# Reading a designed interface: a 64-residue minibinder on an unannotated actinomycete protein

The target is an unannotated protein from an actinomycete bacterium, and the sequence used may be only one domain of it. Every structure and every binding outcome discussed here was computed, not measured at the bench.

Target sequence: MGHMSDTTIAAAKYVSLVTFRRSGEPVASPVWIAPLADGRAGFTTNADSGKVKRIRNNPAVELRPCNVRGAVDDNAPTVAATATVVTGSLHDTVHTAIHNKYGVMVTLIGIGDAFRKLSGKRQTPTAIVLSFAESRTGPSK

Starting binder: NPEEIMKRETVEILLKEIDVIQKKLDEAESDKNPESKDGKREIATLTFILQTLESMVQLILMDL

Backbone model:
């Protein structure tokens, strides 16, 4: 019941993405996530976001299923991953996977993004691929 | 950063509205005849409102 494999985490509607500042301070934010055909996962965000800056500095991230507030159940598993900022066809693959999973909600985001462009704000979408290590039994000790 | 603070405050406002709409949806699904035409319409309307609010939250969070 509480076991969550790497591909199972990507089935959750929201995951808490933990990225790390240079100080080691964790920063958690809920993101949408989609599975990729090769067993990896992905999400989209804005290139200028703090999470992208933190990923570029430290690609080691942690994922836990959460609700829209980012609240995580006490017994929720933590899944370790390596986050990579991607371009080209892989970016398009992640974007399509998110579109397929979230449907009309992606359309609503696109409308809001268009309004930002009309106000002169630049928003550069980017995609993150999450690579998982082989399954490991929880903490060793 | 004032822009980041405003975005986080906006997210908090939206999360409060999500709580209100979620409570109404839970009540509609459990307290009425959800199979009726009116029950189905109310559930569909509240579901769309929730999707819209959640999308607005995600749009803001993509900047953070």
């Amino acid at each position: 019941m509480g076991h969550m494999s790497d591909t199972t985490i990507a089935a959750a509607k929201y995951v808490s993405l933990v990225t790390f500042r240079r100080s080691g301070e964790p920063v958690a934010s809920p993101v949408w996530i989609a599975p990729l055909a090769d067993g990896r996962a992905g999400f989209t965000t804005n290139a200028d976001s703090g999470k992208v800056k933190r990923i570029r500095n430290n690609p080691a991230v942690e994922l836990r299923p959460c609700n829209v507030r980012g609240a995580v159940d006490d017994n929720a598993p933590t899944v370790a991953a390596t986050a990579t900022v991607v371009t080209g066809s892989l970016h398009d693959t992640v974007h399509t996977a998110i579109h397929n999973k979230y449907g009309v909600m992606v359309t609503l985001i696109g409308i809001g993004d268009a309004f930002r462009k009309l106000s002169g704000k630049r928003q550069t979408p980017t995609a993150i691929v999450l690579s998982f290590a082989e399954s490991r039994t929880g903490p060793s000790k | 950063n004032p822009e980041e603070i405003m975005k986080r405050e906006t997210v908090e406002i939206l999360l409060k509205e999500i709580d209100v709409i979620q409570k109404k949806l839970d009540e509609a699904e459990s307290d009425k005849n959800p199979e009726s035409k009116d029950g189905k319409r109310e559930i569909a309307t509240l579901t769309f409102i929730l999707q819209t609010l959640e999308s607005m939250v995600q749009l803001i969070l993509m900047d953070l």

The site on the target combined greasy and positively charged surface. Strand and loop residues Tyr14, Pro30, Trp32 and Val68 lay near the helical residues Met105, Leu108 and Ile109, while Lys13, Lys51, Arg69 and Arg116 supplied positive charge. The binder met this surface with two helices. On helix 1, Leu15 packed against the target's Val68 and Arg69, and Asp19 formed a salt bridge with Arg69. Helix 2 did most of the work, from Gln51 down to the chain end at Leu64.

Each mutant below was built on the running best, meaning the best design so far, and compared with it. Replacements were kept only when the mutant ranked better.

## 1. Leu15, Gln51, Glu54 and Asp63

This mutant had phenylalanine in place of Leu15, threonine in place of Gln51, arginine in place of Glu54 and asparagine in place of Asp63. In the binder, Leu15 packed on the target's Val68 and Arg69, and its backbone hydrogen-bonded to Arg69. Gln51 packed on Met105. Glu54 formed a salt bridge with Lys13 and a hydrogen bond to Tyr14, while Asp63 paired with Arg116 and hydrogen-bonded to Asn46.

The mutant was predicted to bind worse, so the starting design stayed the running best. The model gave no trustworthy placement for the new side chains. Two acids facing positively charged target residues were lost at once, which may have mattered, but the four effects cannot be separated.

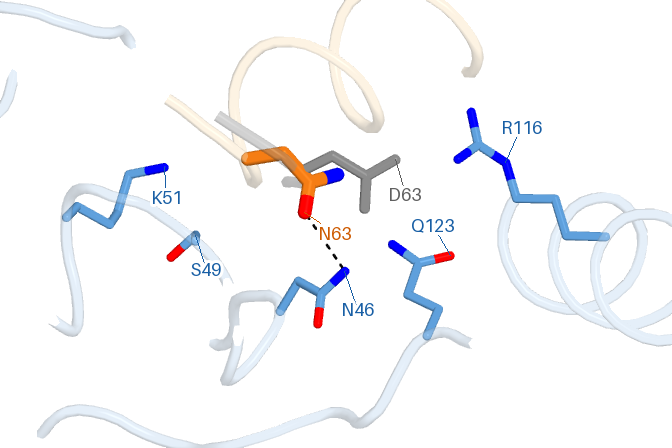
Close-up of asparagine in place of the binder's Asp63, with the old side chain in gray, the new one in orange and target residues including Asn46, Lys51 and Arg116 in blue. Throughout, dashed lines are the polar contacts of just the one model drawn; the text counts only contacts that most of the models share.

## 2. Ser55

Here aspartate stood in place of Ser55, in the middle of binder helix 2. The serine side chain had hydrogen-bonded to the backbone of the target's Met105 and packed against Leu108.

The calculation disfavored this replacement, and serine was retained. No reliable pose came with the mutant, so its new contacts are unknown. A plausible reason is that a negative charge was a poor neighbor for the greasy side chains of Met105 and Leu108.

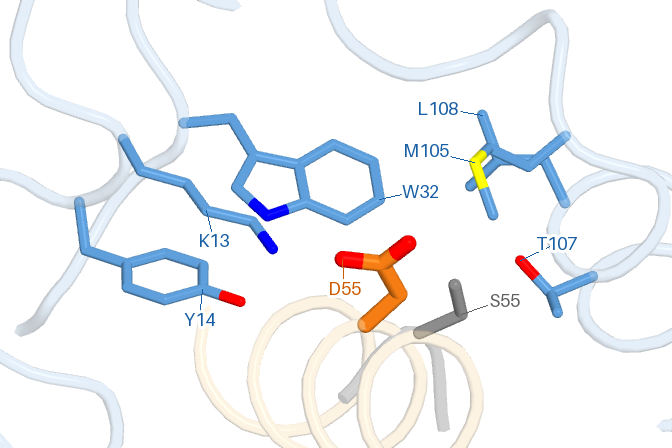
Close-up of aspartate in place of the binder's Ser55, drawn with target residues including Trp32, Met105 and Leu108.

## 3. Leu59

Tyrosine was placed where Leu59 had been, late in binder helix 2. The leucine packed on the target's Ile109, Gly112 and Arg116, and its backbone hydrogen-bonded to Arg116.

This mutant ranked better and became the running best. Tyr59 was modelled against Gly112 and Phe115 of the target. Elsewhere, the binder's Asp63 now sat close to the target's Asp48, a pairing of like charges that would not be expected to help. The likely gain was the larger aromatic side chain, which could reach Phe115.

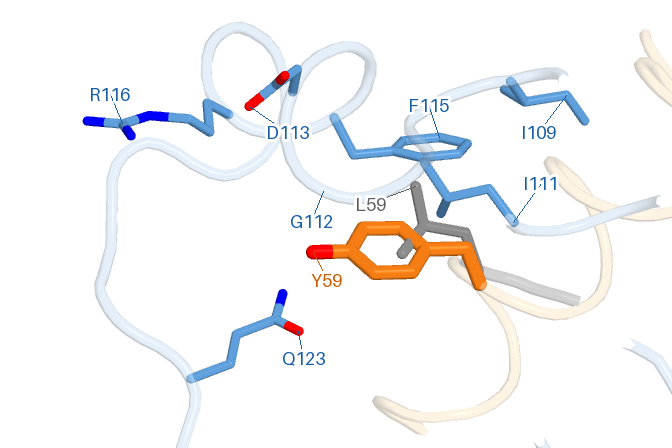
Close-up of tyrosine in place of the binder's Leu59, drawn with target residues including Ile109, Gly112, Phe115 and Arg116.

## 4. Tyr59

The same position was tested again, now with isoleucine in place of Tyr59. In the running best, that tyrosine packed on the target's Gly112 and Phe115.

Isoleucine was predicted to impair binding, and Tyr59 stayed. The model did not settle on a dependable position for the new side chain. Isoleucine is greasy but has no ring, so the loss of aromatic contact with Phe115 is a reasonable guess at the cause.

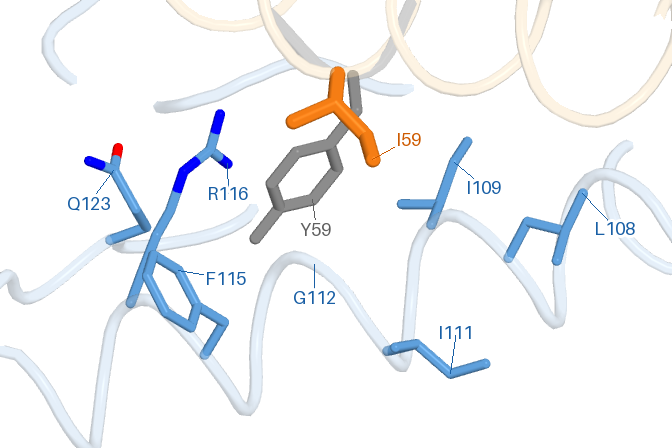
Close-up of isoleucine in place of the binder's Tyr59, drawn with target residues including Ile109, Gly112, Phe115 and Arg116.

## 5. Met6, Gln51, Thr52 and Val57

Four replacements came together: leucine in place of Met6, tyrosine in place of Gln51, serine in place of Thr52 and isoleucine in place of Val57. Gln51 packed on the target's Met105 and Thr52 on Ile109. Met6 and Val57 had no lasting contact with the target.

The mutant ranked far worse and was dropped. Its pose was too uncertain to read contacts from. Tyrosine is much bulkier than glutamine and may have crowded the surface around Met105, but nothing here isolates it from the other three.

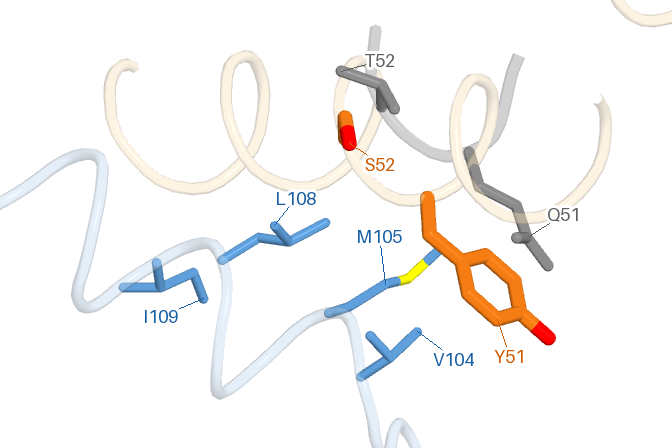
Close-up of tyrosine in place of the binder's Gln51 and serine in place of Thr52, drawn with target residues Val104, Met105, Leu108 and Ile109.

## 6. Leu15, Glu54 and Gln58

This mutant carried valine in place of Leu15, aspartate in place of Glu54 and arginine in place of Gln58. Leu15 packed on the target's Val68 and Arg69. Glu54 held its salt bridge with Lys13 and hydrogen bond to Tyr14, and Gln58 lay against Tyr14 and Trp32.

Together the three were strongly disfavored by the calculation, and none was carried forward. The new side chains could not be placed with confidence. Aspartate keeps the negative charge of glutamate but is shorter, so it may not have reached Lys13 as well. How much each replacement contributed is unknown.

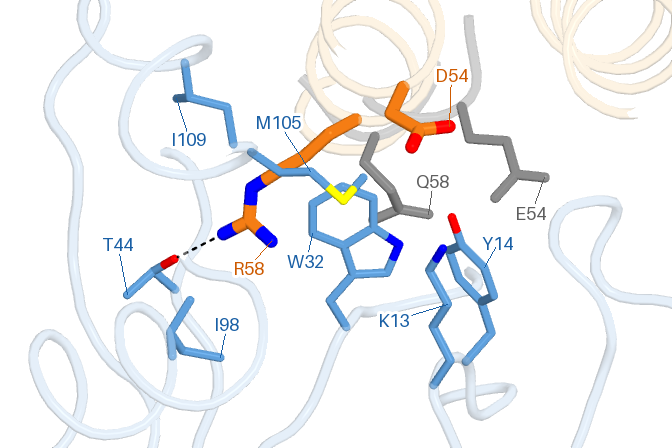
Close-up of arginine in place of the binder's Gln58 and aspartate in place of Glu54, drawn with target residues including Lys13, Tyr14 and Trp32.

## 7. Glu54

Only one residue changed this time: tryptophan in place of Glu54. The glutamate still had its salt bridge with the target's Lys13 and its hydrogen bond to Tyr14.

The mutant ranked worse, leaving glutamate in the running best. No confident contacts could be assigned to the tryptophan. Because this replacement stood alone, the predicted loss belongs to it. Tryptophan is large and uncharged, so it could not replace the salt bridge with Lys13.

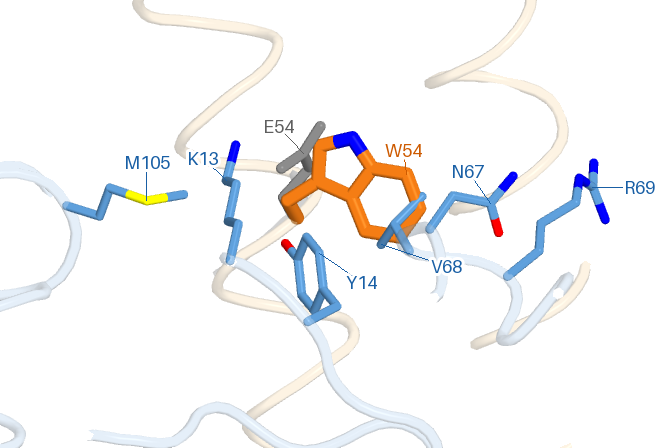
Close-up of tryptophan in place of the binder's Glu54, laid onto the earlier design's pose and drawn with target residues including Lys13, Tyr14 and Val68.

## 8. Glu54, Tyr59 and Met62

Glutamine replaced Glu54, phenylalanine replaced Tyr59 and alanine replaced Met62. Glu54 was bound to the target's Lys13 and Tyr14, and Tyr59 packed on Gly112 and Phe115. Met62 packed on Thr45, while its backbone hydrogen-bonded to Thr45 and to the backbone of Asn46.

Binding was predicted to be far worse, and all three were discarded. The model offered no firm pose. Glutamine has nearly the shape of glutamate without its charge, which could have weakened the link to Lys13, but the other two replacements may share the blame.

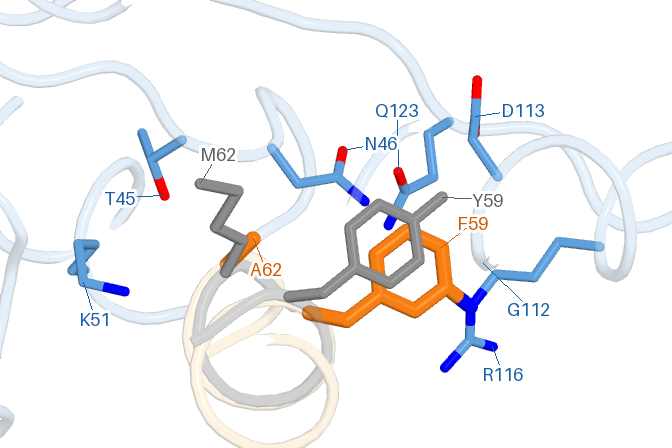
Close-up of alanine in place of the binder's Met62 and phenylalanine in place of Tyr59, drawn with target residues including Thr45, Asn46, Gly112 and Arg116.

## 9. Leu64

Phenylalanine took the place of Leu64, the last residue of the binder. The leucine held on through its backbone, which hydrogen-bonded with the backbone of the target's Gly50.

The calculation saw essentially no change, so the running best was left as it was, with Leu64. The backbone of Phe64 bonded with both Gly50 and Lys51 of the target, and the binder's Glu3 gained a salt bridge with Lys121. A likely reason for the small effect is that this end was held by backbone, which both residues share.

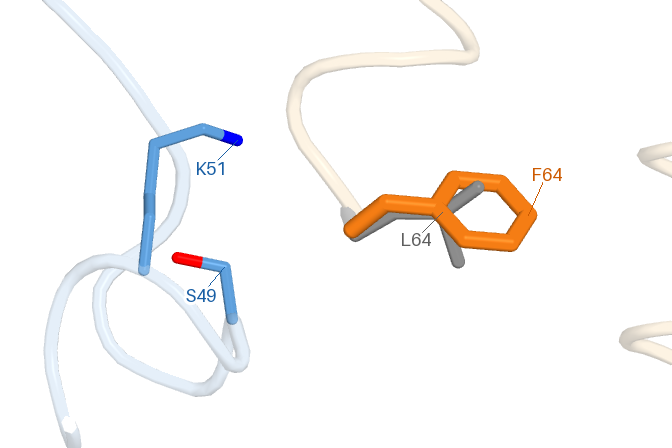
Close-up of phenylalanine in place of the binder's Leu64, drawn with target residues Ser49 and Lys51.

## 10. Met56, Gln58 and Leu61

This mutant had phenylalanine in place of Met56, arginine in place of Gln58 and glycine in place of Leu61. Met56 made no stable target contact. Gln58 packed on the target's Tyr14 and Trp32. Leu61 packed on Pro30, and its backbone hydrogen-bonded to Lys51.

It ranked far worse, and the running best did not change. No new contacts could be trusted. Glycine has no side chain to set against Pro30 and also tends to loosen helices, so it is a natural suspect, though not a proven one in a triple mutant.

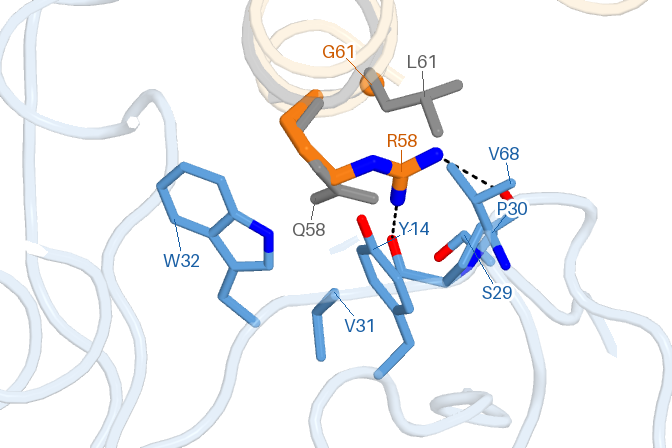
Close-up of arginine in place of the binder's Gln58 and glycine in place of Leu61, drawn with target residues including Tyr14, Pro30 and Trp32.

## 11. Leu15

Proline was put in place of Leu15, within binder helix 1. The leucine packed on the target's Val68 and Arg69.

This single replacement was predicted to impair binding severely, and Leu15 was kept. The mutant's pose was not reliable. Proline fits poorly inside a helix because its backbone nitrogen has no hydrogen to share, so the helix itself was probably disturbed.

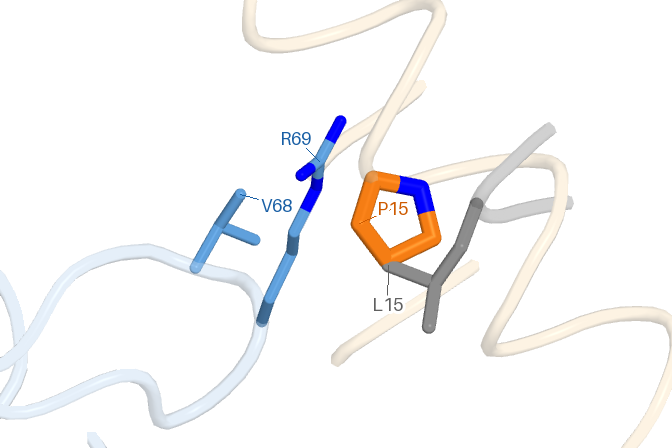
Close-up of proline in place of the binder's Leu15, drawn with target residues Val68 and Arg69.

## 12. Ile60

Valine replaced Ile60 on binder helix 2. The isoleucine had no steady contact with the target.

The mutant was predicted to bind worse, so Ile60 remained. Val60 had no steady contact either, and the backbone of the binder's Leu64 even gained a hydrogen bond to the target's Arg54. The contacts do not explain the result.

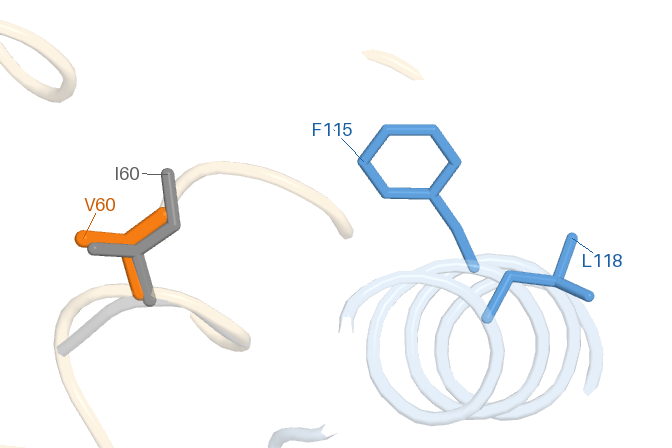
Close-up of valine in place of the binder's Ile60, drawn with target residues Phe115 and Leu118.

## 13. Glu54, Ser55 and Leu61

Asparagine stood in place of Glu54, threonine in place of Ser55 and isoleucine in place of Leu61. Glu54 kept its usual partners, Lys13 and Tyr14 of the target. Ser55 packed on Trp32 in the running best, and Leu61 packed on Pro30 with a backbone hydrogen bond to Lys51.

The set ranked far worse and was rejected whole. Its pose was not dependable. Asparagine is both shorter than glutamate and uncharged, so the salt bridge with Lys13 was probably lost, but the shares of the other two are unknown.

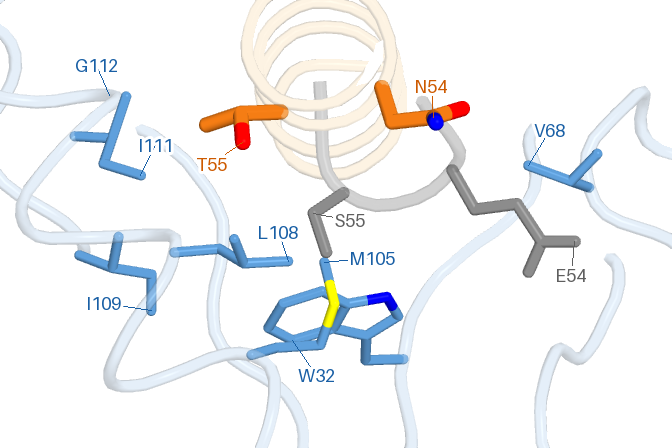
Close-up of threonine in place of the binder's Ser55 and asparagine in place of Glu54, drawn with target residues including Trp32, Met105 and Leu108.

## 14. Gln58

Isoleucine was tried in place of Gln58, which packed on the target's Tyr14 and Trp32.

Favored by the calculation, this mutant became the running best. Ile58 packed on Tyr14, Trp32 and also Pro30. Nearby, the binder's Val57 now met Val68 and Met62 met Trp32. Leu15 lost its contact with Val68, and Asp63 no longer sat close to the target's Asp48. A greasy side chain probably suited this pocket of rings and proline better than a polar one.

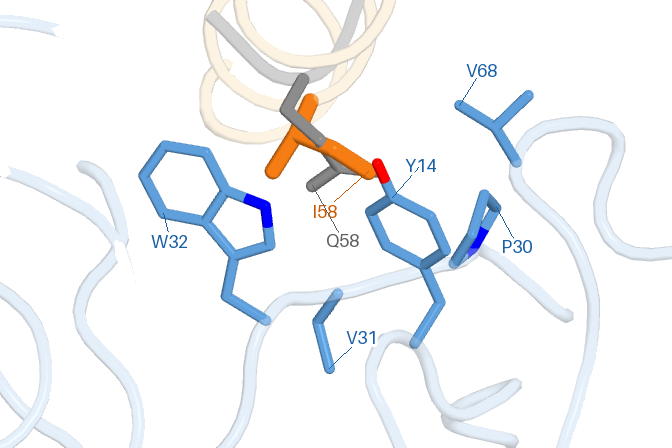
Close-up of isoleucine in place of the binder's Gln58, drawn with target residues including Tyr14, Pro30, Trp32 and Val68.

## 15. Lys40, Phe48, Ser55 and Leu61

Arginine replaced Lys40, leucine replaced Phe48, alanine replaced Ser55 and histidine replaced Leu61. Lys40 had no steady target contact. Phe48 packed on the target's Met105, Ser55 on Trp32, and Leu61 on Pro30, with its backbone bonded to Lys51.

The combination ranked better, and all four replacements were carried forward. Leu48 lost contact with the target and Arg40 made none. Ala55 still packed on Trp32. His61 packed on Ser29 as well as Pro30 and kept the backbone bond to Lys51. That wider contact may have helped, but no single replacement can be credited.

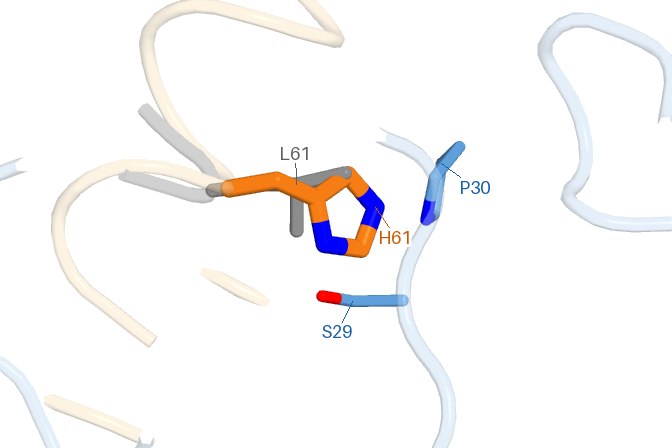
Close-up of histidine in place of the binder's Leu61, drawn with target residues Ser29 and Pro30.

## 16. Val11, Ile18 and Asp31

This mutant had isoleucine in place of Val11, valine in place of Ile18 and arginine in place of Asp31. Only Ile18 came near the target, with a marginal contact to Val68.

Binding was predicted to improve, and the triple mutant became the running best. Val18 touched Val68 as lightly as before, and neither Ile11 nor Arg31 found a steady partner. The visible gain was at an unchanged residue: the binder's Glu12 formed a salt bridge with the target's Arg69. That pairing of opposite charges may account for some of the improvement, but which replacement brought it about is unclear.

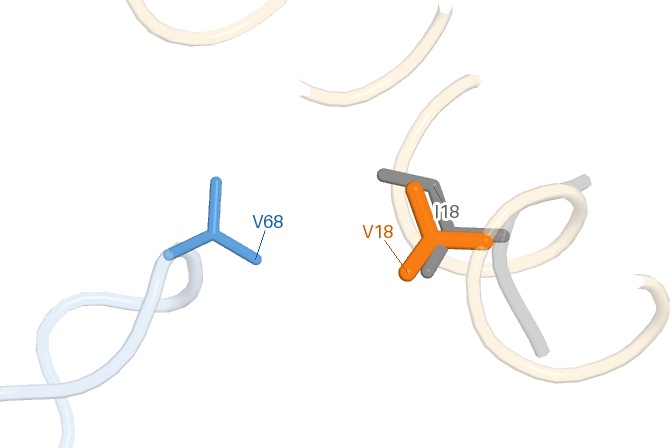
Close-up of valine in place of the binder's Ile18, drawn with target residue Val68.

## 17. Asp63

Proline was placed at Asp63, next to the end of the binder. The aspartate hydrogen-bonded to the target's Asn46 and formed a salt bridge with Arg116.

The calculation disfavored this strongly, and the aspartate stayed. Pro63 made a backbone hydrogen bond with Gly50, but the neighboring Met62 lost its backbone bond with Asn46. Proline carries no charge, so the salt bridge with Arg116 was gone, which is the simplest explanation for the large predicted loss.

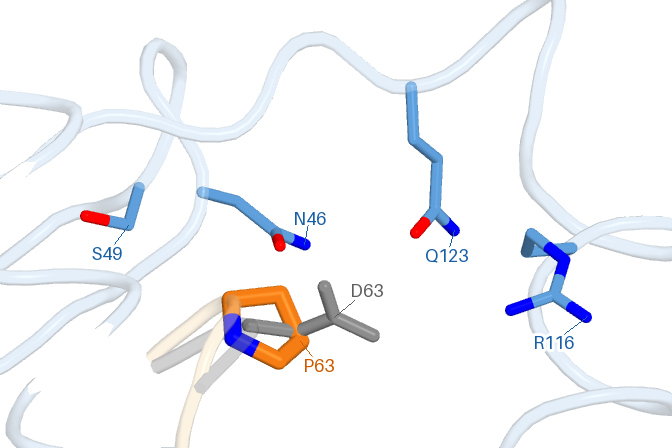
Close-up of proline in place of the binder's Asp63, drawn with target residues including Asn46, Ser49 and Arg116.

## 18. Ser30, Glu35 and Thr52

Alanine replaced Ser30, threonine replaced Glu35 and serine replaced Thr52. Ser30 and Glu35 were away from the interface, while Thr52 packed on the target's Leu108.

The mutant ranked about level with the running best, so it was not adopted. Ala30 and Thr35 made no steady contacts, and Ser52 only grazed Leu108. Serine lacks threonine's methyl group, which fits the thinner contact, yet this had little net effect on the prediction.

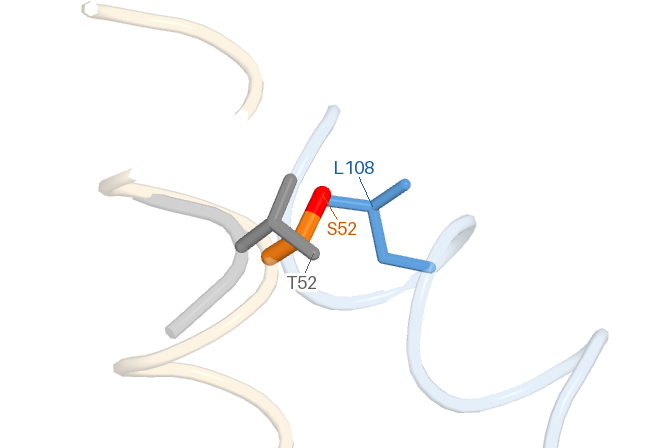
Close-up of serine in place of the binder's Thr52, drawn with target residue Leu108.

## The best design and what this target wants

The best design overall was the mutant with Ile11, Val18 and Arg31, built on the earlier gains at positions 40, 48, 55, 58, 59 and 61. It was predicted to bind far better than the starting design, with a confidently modelled interface.

Final binder: NPEEIMKRETIEILLKEVDVIQKKLDEAESRKNPESKDGRREIATLTLILQTLEAMVIYIHMDL

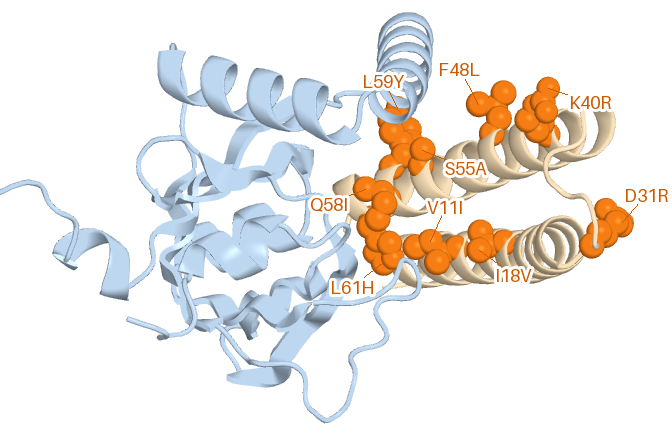
The whole final complex, with the target in pale blue, the binder in pale orange and the side chains that differ from the start shown as orange spheres.

The predictions favored a binder whose second helix carries most of the interface. At position 58, a greasy side chain was preferred over glutamine against the target's Tyr14, Pro30 and Trp32. At 59, tyrosine outranked both leucine and isoleucine; in the final model it packed on Ile109 and Arg116 and hydrogen-bonded to Arg116 and the backbone of Asp113. Phenylalanine there was tried only alongside other replacements, so the value of the hydroxyl remains open.

Acids were favored where the target is positive. Glu54 faced Lys13, and no mutant that replaced it ranked better, although only tryptophan was tested alone. Asp63 faced Arg116, and proline there was costly. On helix 1, Glu12 and Asp19 both paired with Arg69.

Position 55 appeared to want something small and uncharged: aspartate alone ranked worse, while alanine was accepted as part of a favorable set. Histidine at 61 arrived in that same set, so its own value is uncertain. Leu15 is best left alone, since proline was strongly disfavored and the other replacements there appeared only in losing combinations. The chain end at Leu64 held on through its backbone and tolerated phenylalanine.

The things to avoid, then, are proline within the binding helices, loss of the acids facing Lys13 and Arg116, and a negative charge at position 55. Residues without target contacts also deserve care, because valine at position 60 ranked worse for reasons the contacts did not show.